# Side-chain chemistry at a minibinder interface with an adaptin-like domain

A surface that sets lysines and arginines beside a small nonpolar patch poses a double problem: a binder must cover the patch while compensating the charges it shields from water. Such a site occurs on the target, a clathrin/coatomer adaptor adaptin-like N-terminal domain-containing protein from Bacteroidota.

Target sequence: MKNIREYLKDSSKINAVITSEVILKNKKILHSFFDMAFSEEEKYSIRASYVICHLSKVNPHFINPYANSIISKFSEINNSGVKKNFLKIFESYIHIKDEEMLGKLIDVCYSFLIRPSESLATRIYSMQIIFNAAKEIPELKTELKLVLEEILIEEMPSLTQRAKRLLKRL

Starting minibinder, 76 residues: MSAREVLEAVKEEFGKAFGEEEFDKFLEELVEEFGEELVAEFFQKMRLDPKDFSEDDLPEFIKFFVEFKEEEEEEQ

A model of the two together, with the target as the first chain:
Amino acid sequence: MKNIREYLKDSSKINAVITSEVILKNKKILHSFFDMAFSEEEKYSIRASYVICHLSKVNPHFINPYANSIISKFSEINNSGVKKNFLKIFESYIHIKDEEMLGKLIDVCYSFLIRPSESLATRIYSMQIIFNAAKEIPELKTELKLVLEEILIEEMPSLTQRAKRLLKRL
Amino acid sequence: MSAREVLEAVKEEFGKAFGEEEFDKFLEELVEEFGEELVAEFFQKMRLDPKDFSEDDLPEFIKFFVEFKEEEEEEQ
């Protein structure tokens, strides 16, 4: 395995852009970035997931083959920064078409959304992912509506406001 | 804690995550537009983790703040 720590010296956007271009020219190192993102290396795991998130934005088909791996690993990821970067991928850049994989992603998102100890970003991206799926699969709307209505009683203003907006669009 | 004390703690924590210069500018702009007390209240009430934010996340951060402000106004 190639040592990729030299590509993860800081958290800057310019570093993520440059590193994404290196990966595009040498695809063999991509899996090392996933290994780092799934690791317990606090700062390096965040930086690796940020690079992966940027690569998903500019070239999502490189990341599509790893989608199931990310979904399966969410329950083992403790770092909120890594969770946020991976949730952003599914919220914005990669659309899951496989029904079984989508079901797993939705289950993960609900587990984050209903857990008050999760960060604001984790809960909001999870809410949006479920909402996006519910627009395609109307059977998802009933449960989402009930969960969002429960969220309205929480003392979390940004989360509550997002829930109100999404409820109006269901 | 006073609004100033809250914002100084926020600068220290989030500066490490963002890059100190960029976060300081961002925070100063929020405070200038909306006032120290509202901005401090946002950071105290919301479950914000410095690890959740990189340079590309500033637009979403602003959205969280605007949603916070709108919800607080509706509860008046």

All structures and binding effects here are computed rather than measured, and may be mistaken. Each variant is made from the running best, initially the starting design, and compared with it. Residues belong to the binder unless identified as the target's.

## R47->G/E60->D/F64->L

Loop residue R47 touches target P116, S119 and L120. In helix 4, E60 pairs with target R162, and F64 rests against target L120, A121 and I124. Binding of the R47->G/E60->D/F64->L variant is predicted to be far weaker than that of the running best. No reliable bound arrangement emerges, and the loss cannot be assigned to any one mutation.

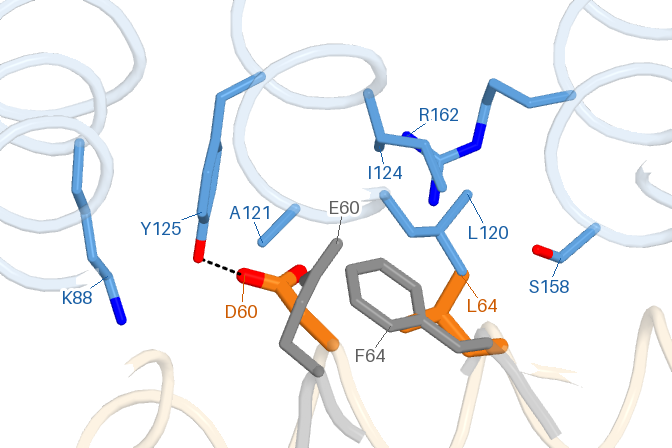
F64->L and E60->D near target K88, L120, I124, Y125 and R162, with old side chains gray, new ones orange and target residues blue. These views use one predicted model apiece and draw its polar contacts as dashes; the description keeps to bonds found in a majority of the models.

## D49->T/E71->S

D49, in the loop, hydrogen-bonds to target S80, while E71 in helix 4 meets target P157, T160 and Q161 and forms a salt bridge with target K164. The D49->T/E71->S substitution sharply reduces predicted affinity. The binder's placement is uncertain, and the removal of either carboxylate could be responsible.

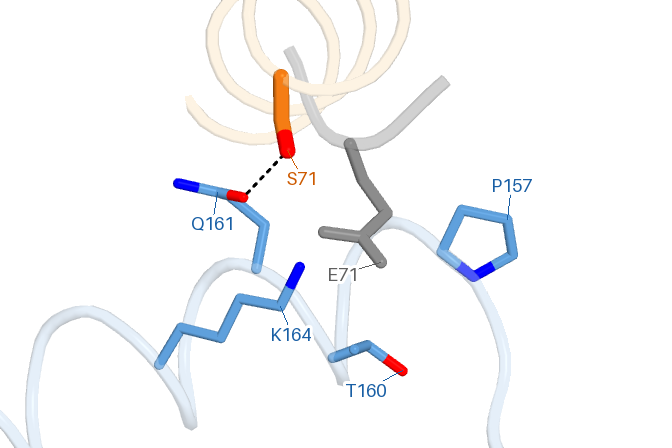
E71->S beside target P157, T160, Q161 and K164.

## L48->P/E55->L

Loop residue L48 lies against target L120, and E55 in helix 4 hydrogen-bonds to the backbone of target K13. With L48->P/E55->L, the binder is expected to bind far more loosely. The complex is too uncertain to show whether a constrained loop, a lost hydrogen bond or both are at fault.

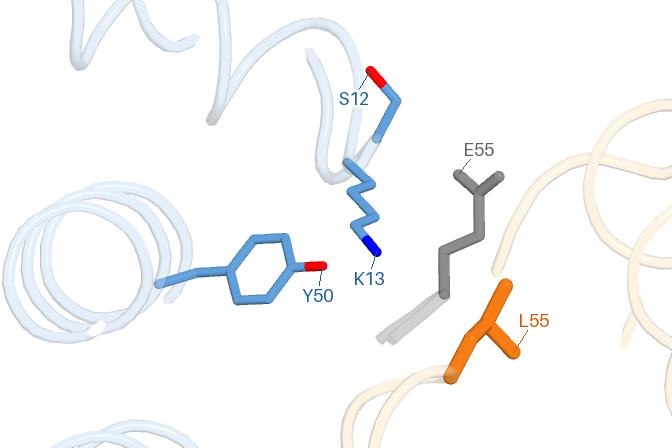
E55->L near target S12, K13 and Y50.

## R47->L

R47 hydrogen-bonds to the backbone of target P116, touches target S119 and shares a backbone hydrogen bond with target L120. The R47->L variant is predicted to bind much less strongly, and it finds no dependable position. Leucine's side chain cannot donate a hydrogen bond, which suggests that arginine's polar reach helps anchor the loop.

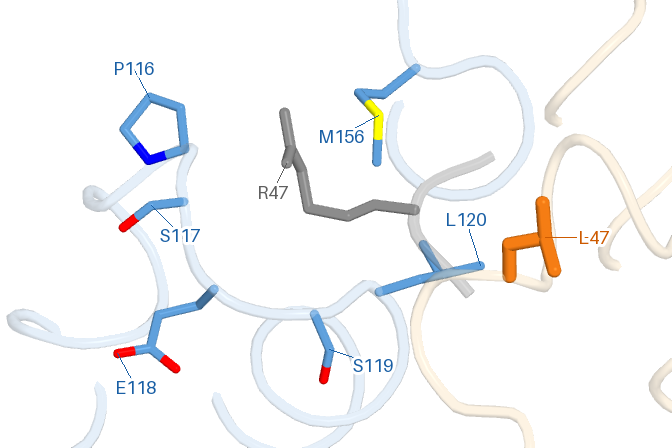
R47->L, laid onto the earlier design's pose, near target P116, S119 and L120.

## E67->R/E72->S

In helix 4, E67 forms salt bridges with target R162 and R165, whereas E72 only grazes target P157. Judged against the running best, the E67->R/E72->S variant's modelled hold is far looser. Its geometry is unresolved. Repulsion among arginines is a plausible cause, although neither mutation is isolated.

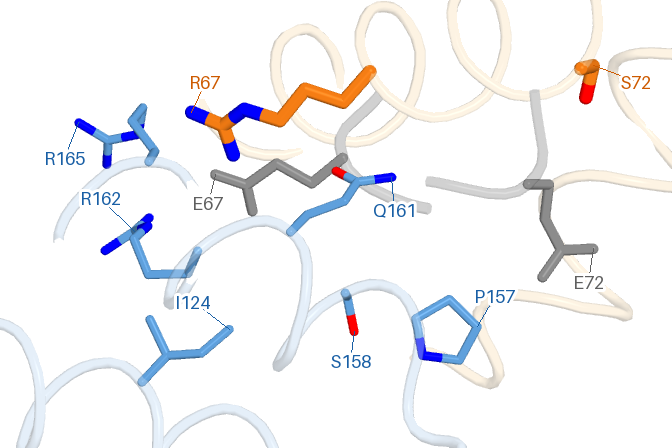
E67->R and E72->S near target P157, R162 and R165.

## D52->A/E67->D

Loop residue D52 hydrogen-bonds to target S80 and S119, and E67 reaches target R162 and R165. For D52->A/E67->D, computed binding is much weaker than that of the running best, with no trustworthy complex. Alanine gives up the side-chain hydrogen bonds and aspartate may fall short of the arginines, so either could contribute.

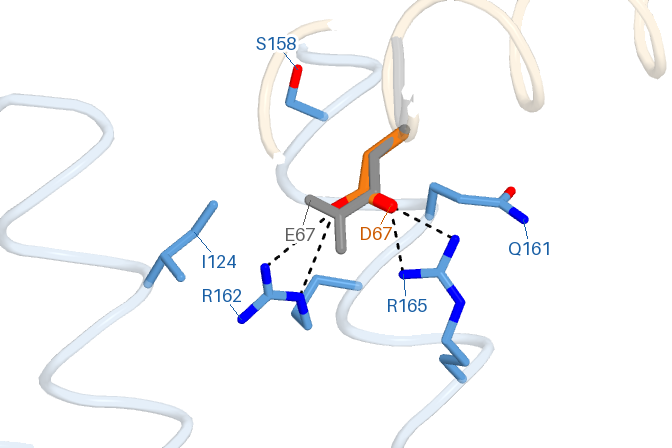
E67->D beside target Q161, R162 and R165.

## L48->P

L48, the loop leucine against target L120, now changes alone. The L48->P substitution reduces predicted affinity. Proline makes no lasting contact and the binder shifts: D57 gains a hydrogen bond to target Y125, but D52 loses its bond to target S119, and M46 leaves target M156. Proline probably distorts the loop. The larger loss with L48->P/E55->L implies that E55->L adds harm in that pairing.

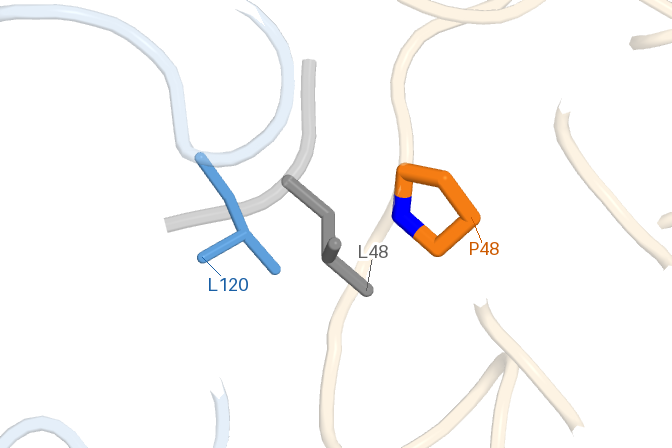
L48->P beside target L120.

## D49->L

D49 offers a hydrogen bond acceptor to target S80. Carrying D49->L alone, the binder is predicted to bind far more loosely. No new contacts can be read with confidence, but a purely nonpolar side chain may be poorly suited to this polar, serine-bearing edge of the site.

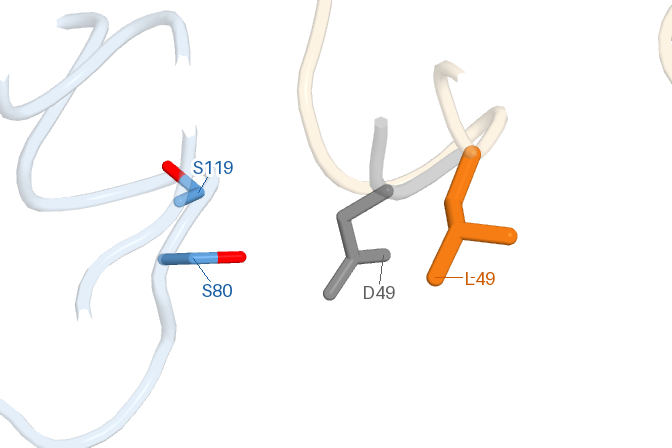
D49->L near target S80 and S119.

## S54->E

S54 sits at the end of the loop, against target Y50. The S54->E variant is expected to bind much less strongly. It has no well-defined placement, so contacts do not explain the result. One possibility is that another negative charge is unfavorable among binder D52, E55, D56 and D57.

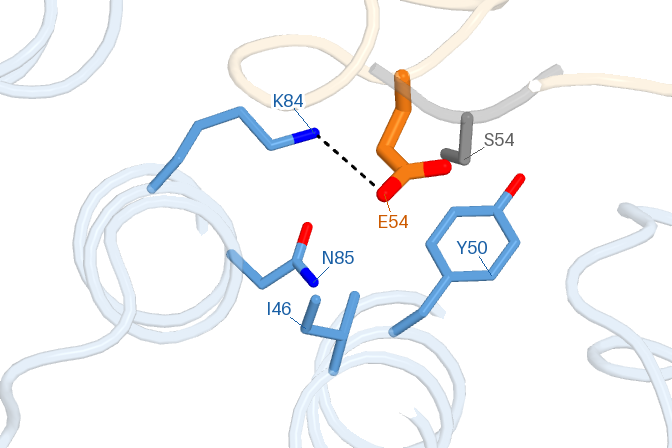
S54->E near target I46, Y50, K84 and N85.

## D56->W/K63->W

In helix 4, D56 forms a salt bridge with target K13 and a hydrogen bond with target Y50, while K63 lies near the like-charged target R162. Relative to the running best, still the starting design, the D56->W/K63->W variant's predicted hold is far looser. No credible complex results. Added bulk or the loss of aspartate may outweigh any relief of repulsion.

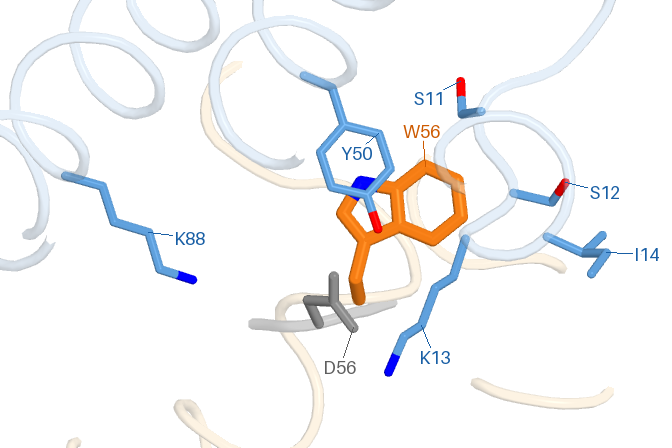
D56->W, laid onto the earlier design's pose, near target K13, Y50 and K88.

## A17->F/E75->K

Neither A17 in helix 1 nor E75 in helix 4 makes persistent contact with the target. The A17->F/E75->K variant's computed binding is stronger than that of the running best, and both mutations are carried forward.

F17 reaches target E42 and I46, K75 brushes target P157, and E71 exchanges packing for a hydrogen bond at target T160. The aromatic ring plausibly covers surface that alanine cannot reach, although the two mutations' contributions are not separated.

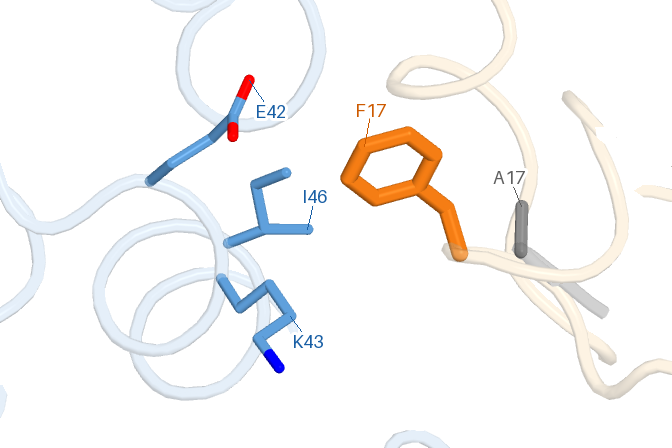
A17->F beside target E42, K43 and I46.

## K51->E/F64->L

In the new running best, loop residue K51 lies along target E42, I46 and N79, and F64 covers target L120, A121 and I124. The K51->E/F64->L substitution greatly reduces predicted affinity. The binder shifts, E51 has no stable partner, and L64 retains only target I124 from that patch, with a backbone hydrogen bond to target Q161. M46 and R47 also lose contacts with target L120. Charge reversal and reduced nonpolar coverage are both candidate causes.

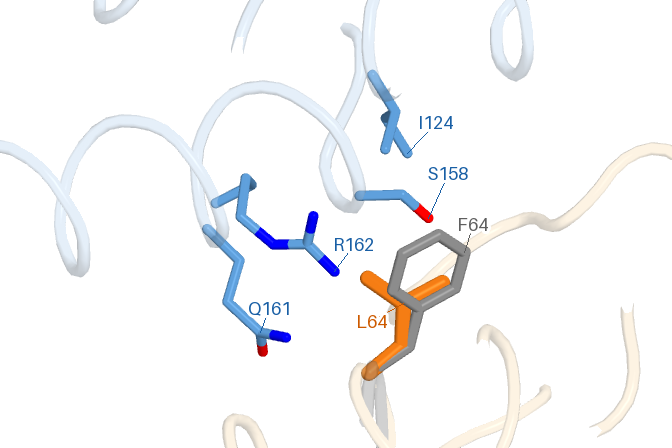
F64->L, with the old binder laid onto the new pose, near target I124, S158, Q161 and R162.

## K51->E

K51, against target E42, I46 and N79, now undergoes the charge reversal alone. With K51->E, the binder is modelled to bind far more loosely. E51 keeps only target I46, F17 loses that same residue, and R47 loses its backbone bond to target L120. Repulsion from target E42 or nearby binder acids may unsettle the loop. Since this mutation suffices for a large loss, the cost of F64->L itself is unknown.

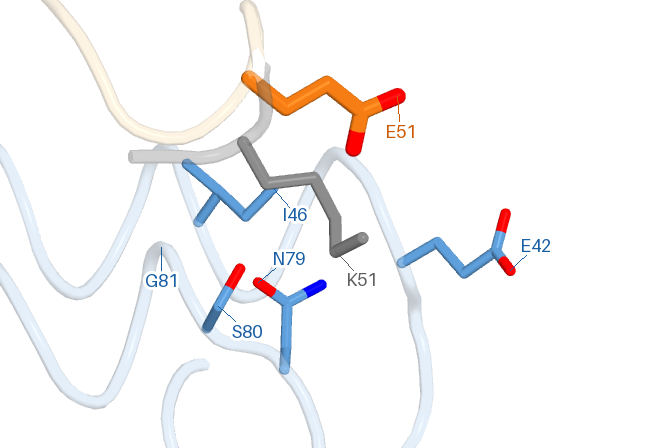
K51->E near target E42, I46 and N79.

## D49->K/K51->E/S54->Q

Within the loop, D49 hydrogen-bonds to target S80, K51 touches target E42, I46 and N79, and S54 meets target Y50. The D49->K/K51->E/S54->Q variant is predicted to bind more strongly, and becomes the running best.

K49 settles against target S119, and E51 against target S80 and G81. Q54 keeps target Y50 and adds hydrogen bonds to target K84 and N85. Elsewhere, K75 pairs with target E155, while F17 loses target I46. K51->E is thus accommodated in a changed neighborhood. K49 may offset its charge, while glutamine supplies polar reach without the extra acid of S54->E, but no single mutation can take the credit.

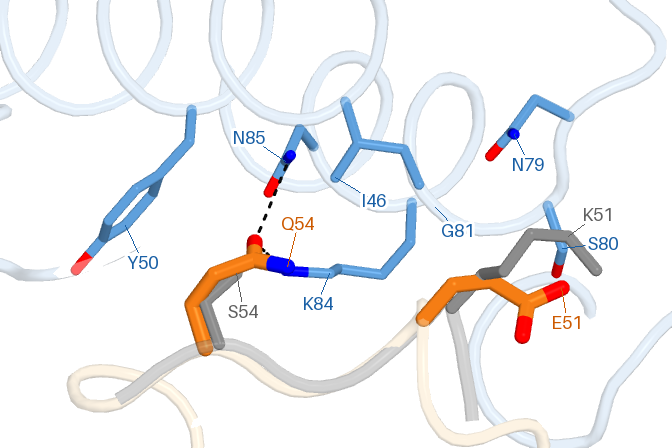
K51->E and S54->Q near target Y50, S80, G81, K84 and N85.

## D57->E

D57, early in helix 4, forms salt bridges with target K84 and K88. Judged against the running best, the D57->E variant's predicted hold is far looser. E57 keeps target K84 but not K88, R47 and K49 leave target S119, and the backbone bond to target L120 disappears. The extra methylene appears to misplace the carboxylate and disturb the adjoining loop.

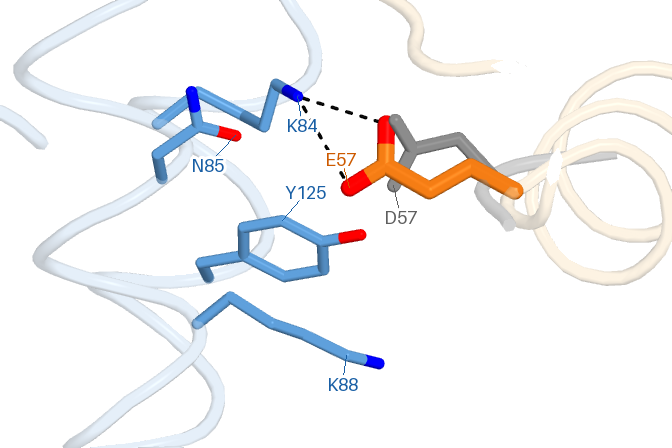
D57->E near target K84, N85, K88 and Y125.

## E60->D

E60, about a turn further along helix 4, pairs with target R162. Binding of the E60->D variant is computed to be stronger than that of the running best, and the mutation is kept.

D60 instead forms a salt bridge with target K88 and a hydrogen bond with target Y125. F64 also gains contact with that tyrosine, while D57 relinquishes target K88. The shorter acid seems to fit better beside the nonpolar patch. This points toward the other mutations as the source of the loss in R47->G/E60->D/F64->L, although the backgrounds differ.

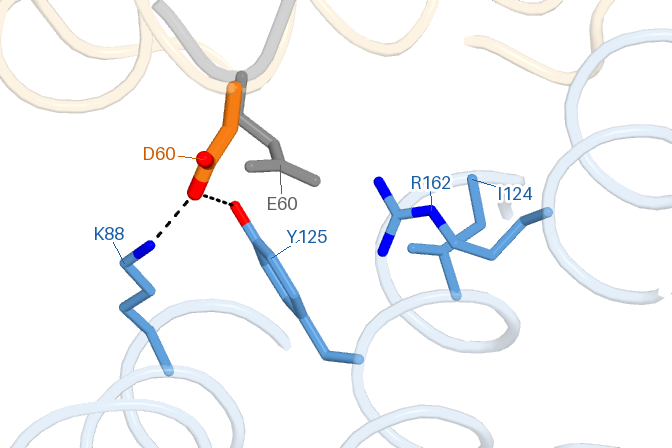
E60->D near target K88, I124, Y125 and R162.

## The resulting design and what the predictions favor

The overall best design carries A17->F/D49->K/K51->E/S54->Q/E60->D/E75->K. It is predicted to bind far more strongly than the starting design, through a confidently modelled interface in which F17 again touches target I46.

Final sequence: MSAREVLEAVKEEFGKFFGEEEFDKFLEELVEEFGEELVAEFFQKMRLKPEDFQEDDLPDFIKFFVEFKEEEEEKQ

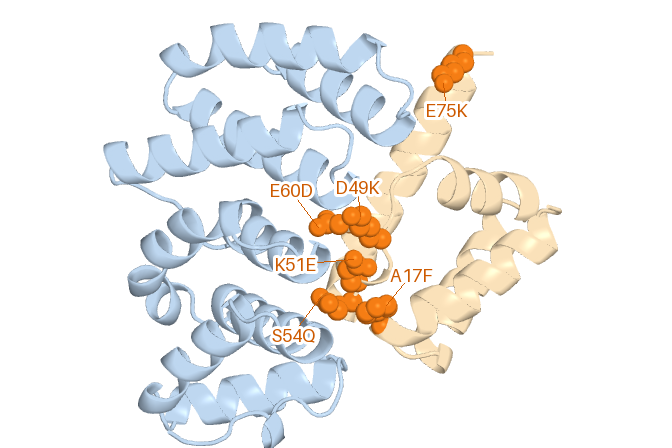
The final complex, with the target pale blue, the binder pale orange and side chains that differ from the start as orange spheres.

The predictions favor an interface carried by the loop and helix 4. Nonpolar M46, L48, F64 and F68 cover the region around target L120, I124 and P157, with aromatic F17 contributing from helix 1. Acids face the surrounding positive charges: binder D56, D57, D60, E67 and E71 meet target K13, K84, K88, R162 and K164, respectively. Length matters alongside charge, with aspartate preferred to glutamate at both 57 and 60.

In the loop, the predictions favor arginine at 47, leucine at 48, and K49, E51 and Q54 as a set, alongside the hydrogen-bonding D52. They disfavor leucine at 47 or 49, proline at 48, and glutamate introduced alone at 51 or 54. Replacing D52, E55, D56, F64, E67 or E71 also accompanies predicted losses, but only in combined mutations, so the case for retaining each is less direct.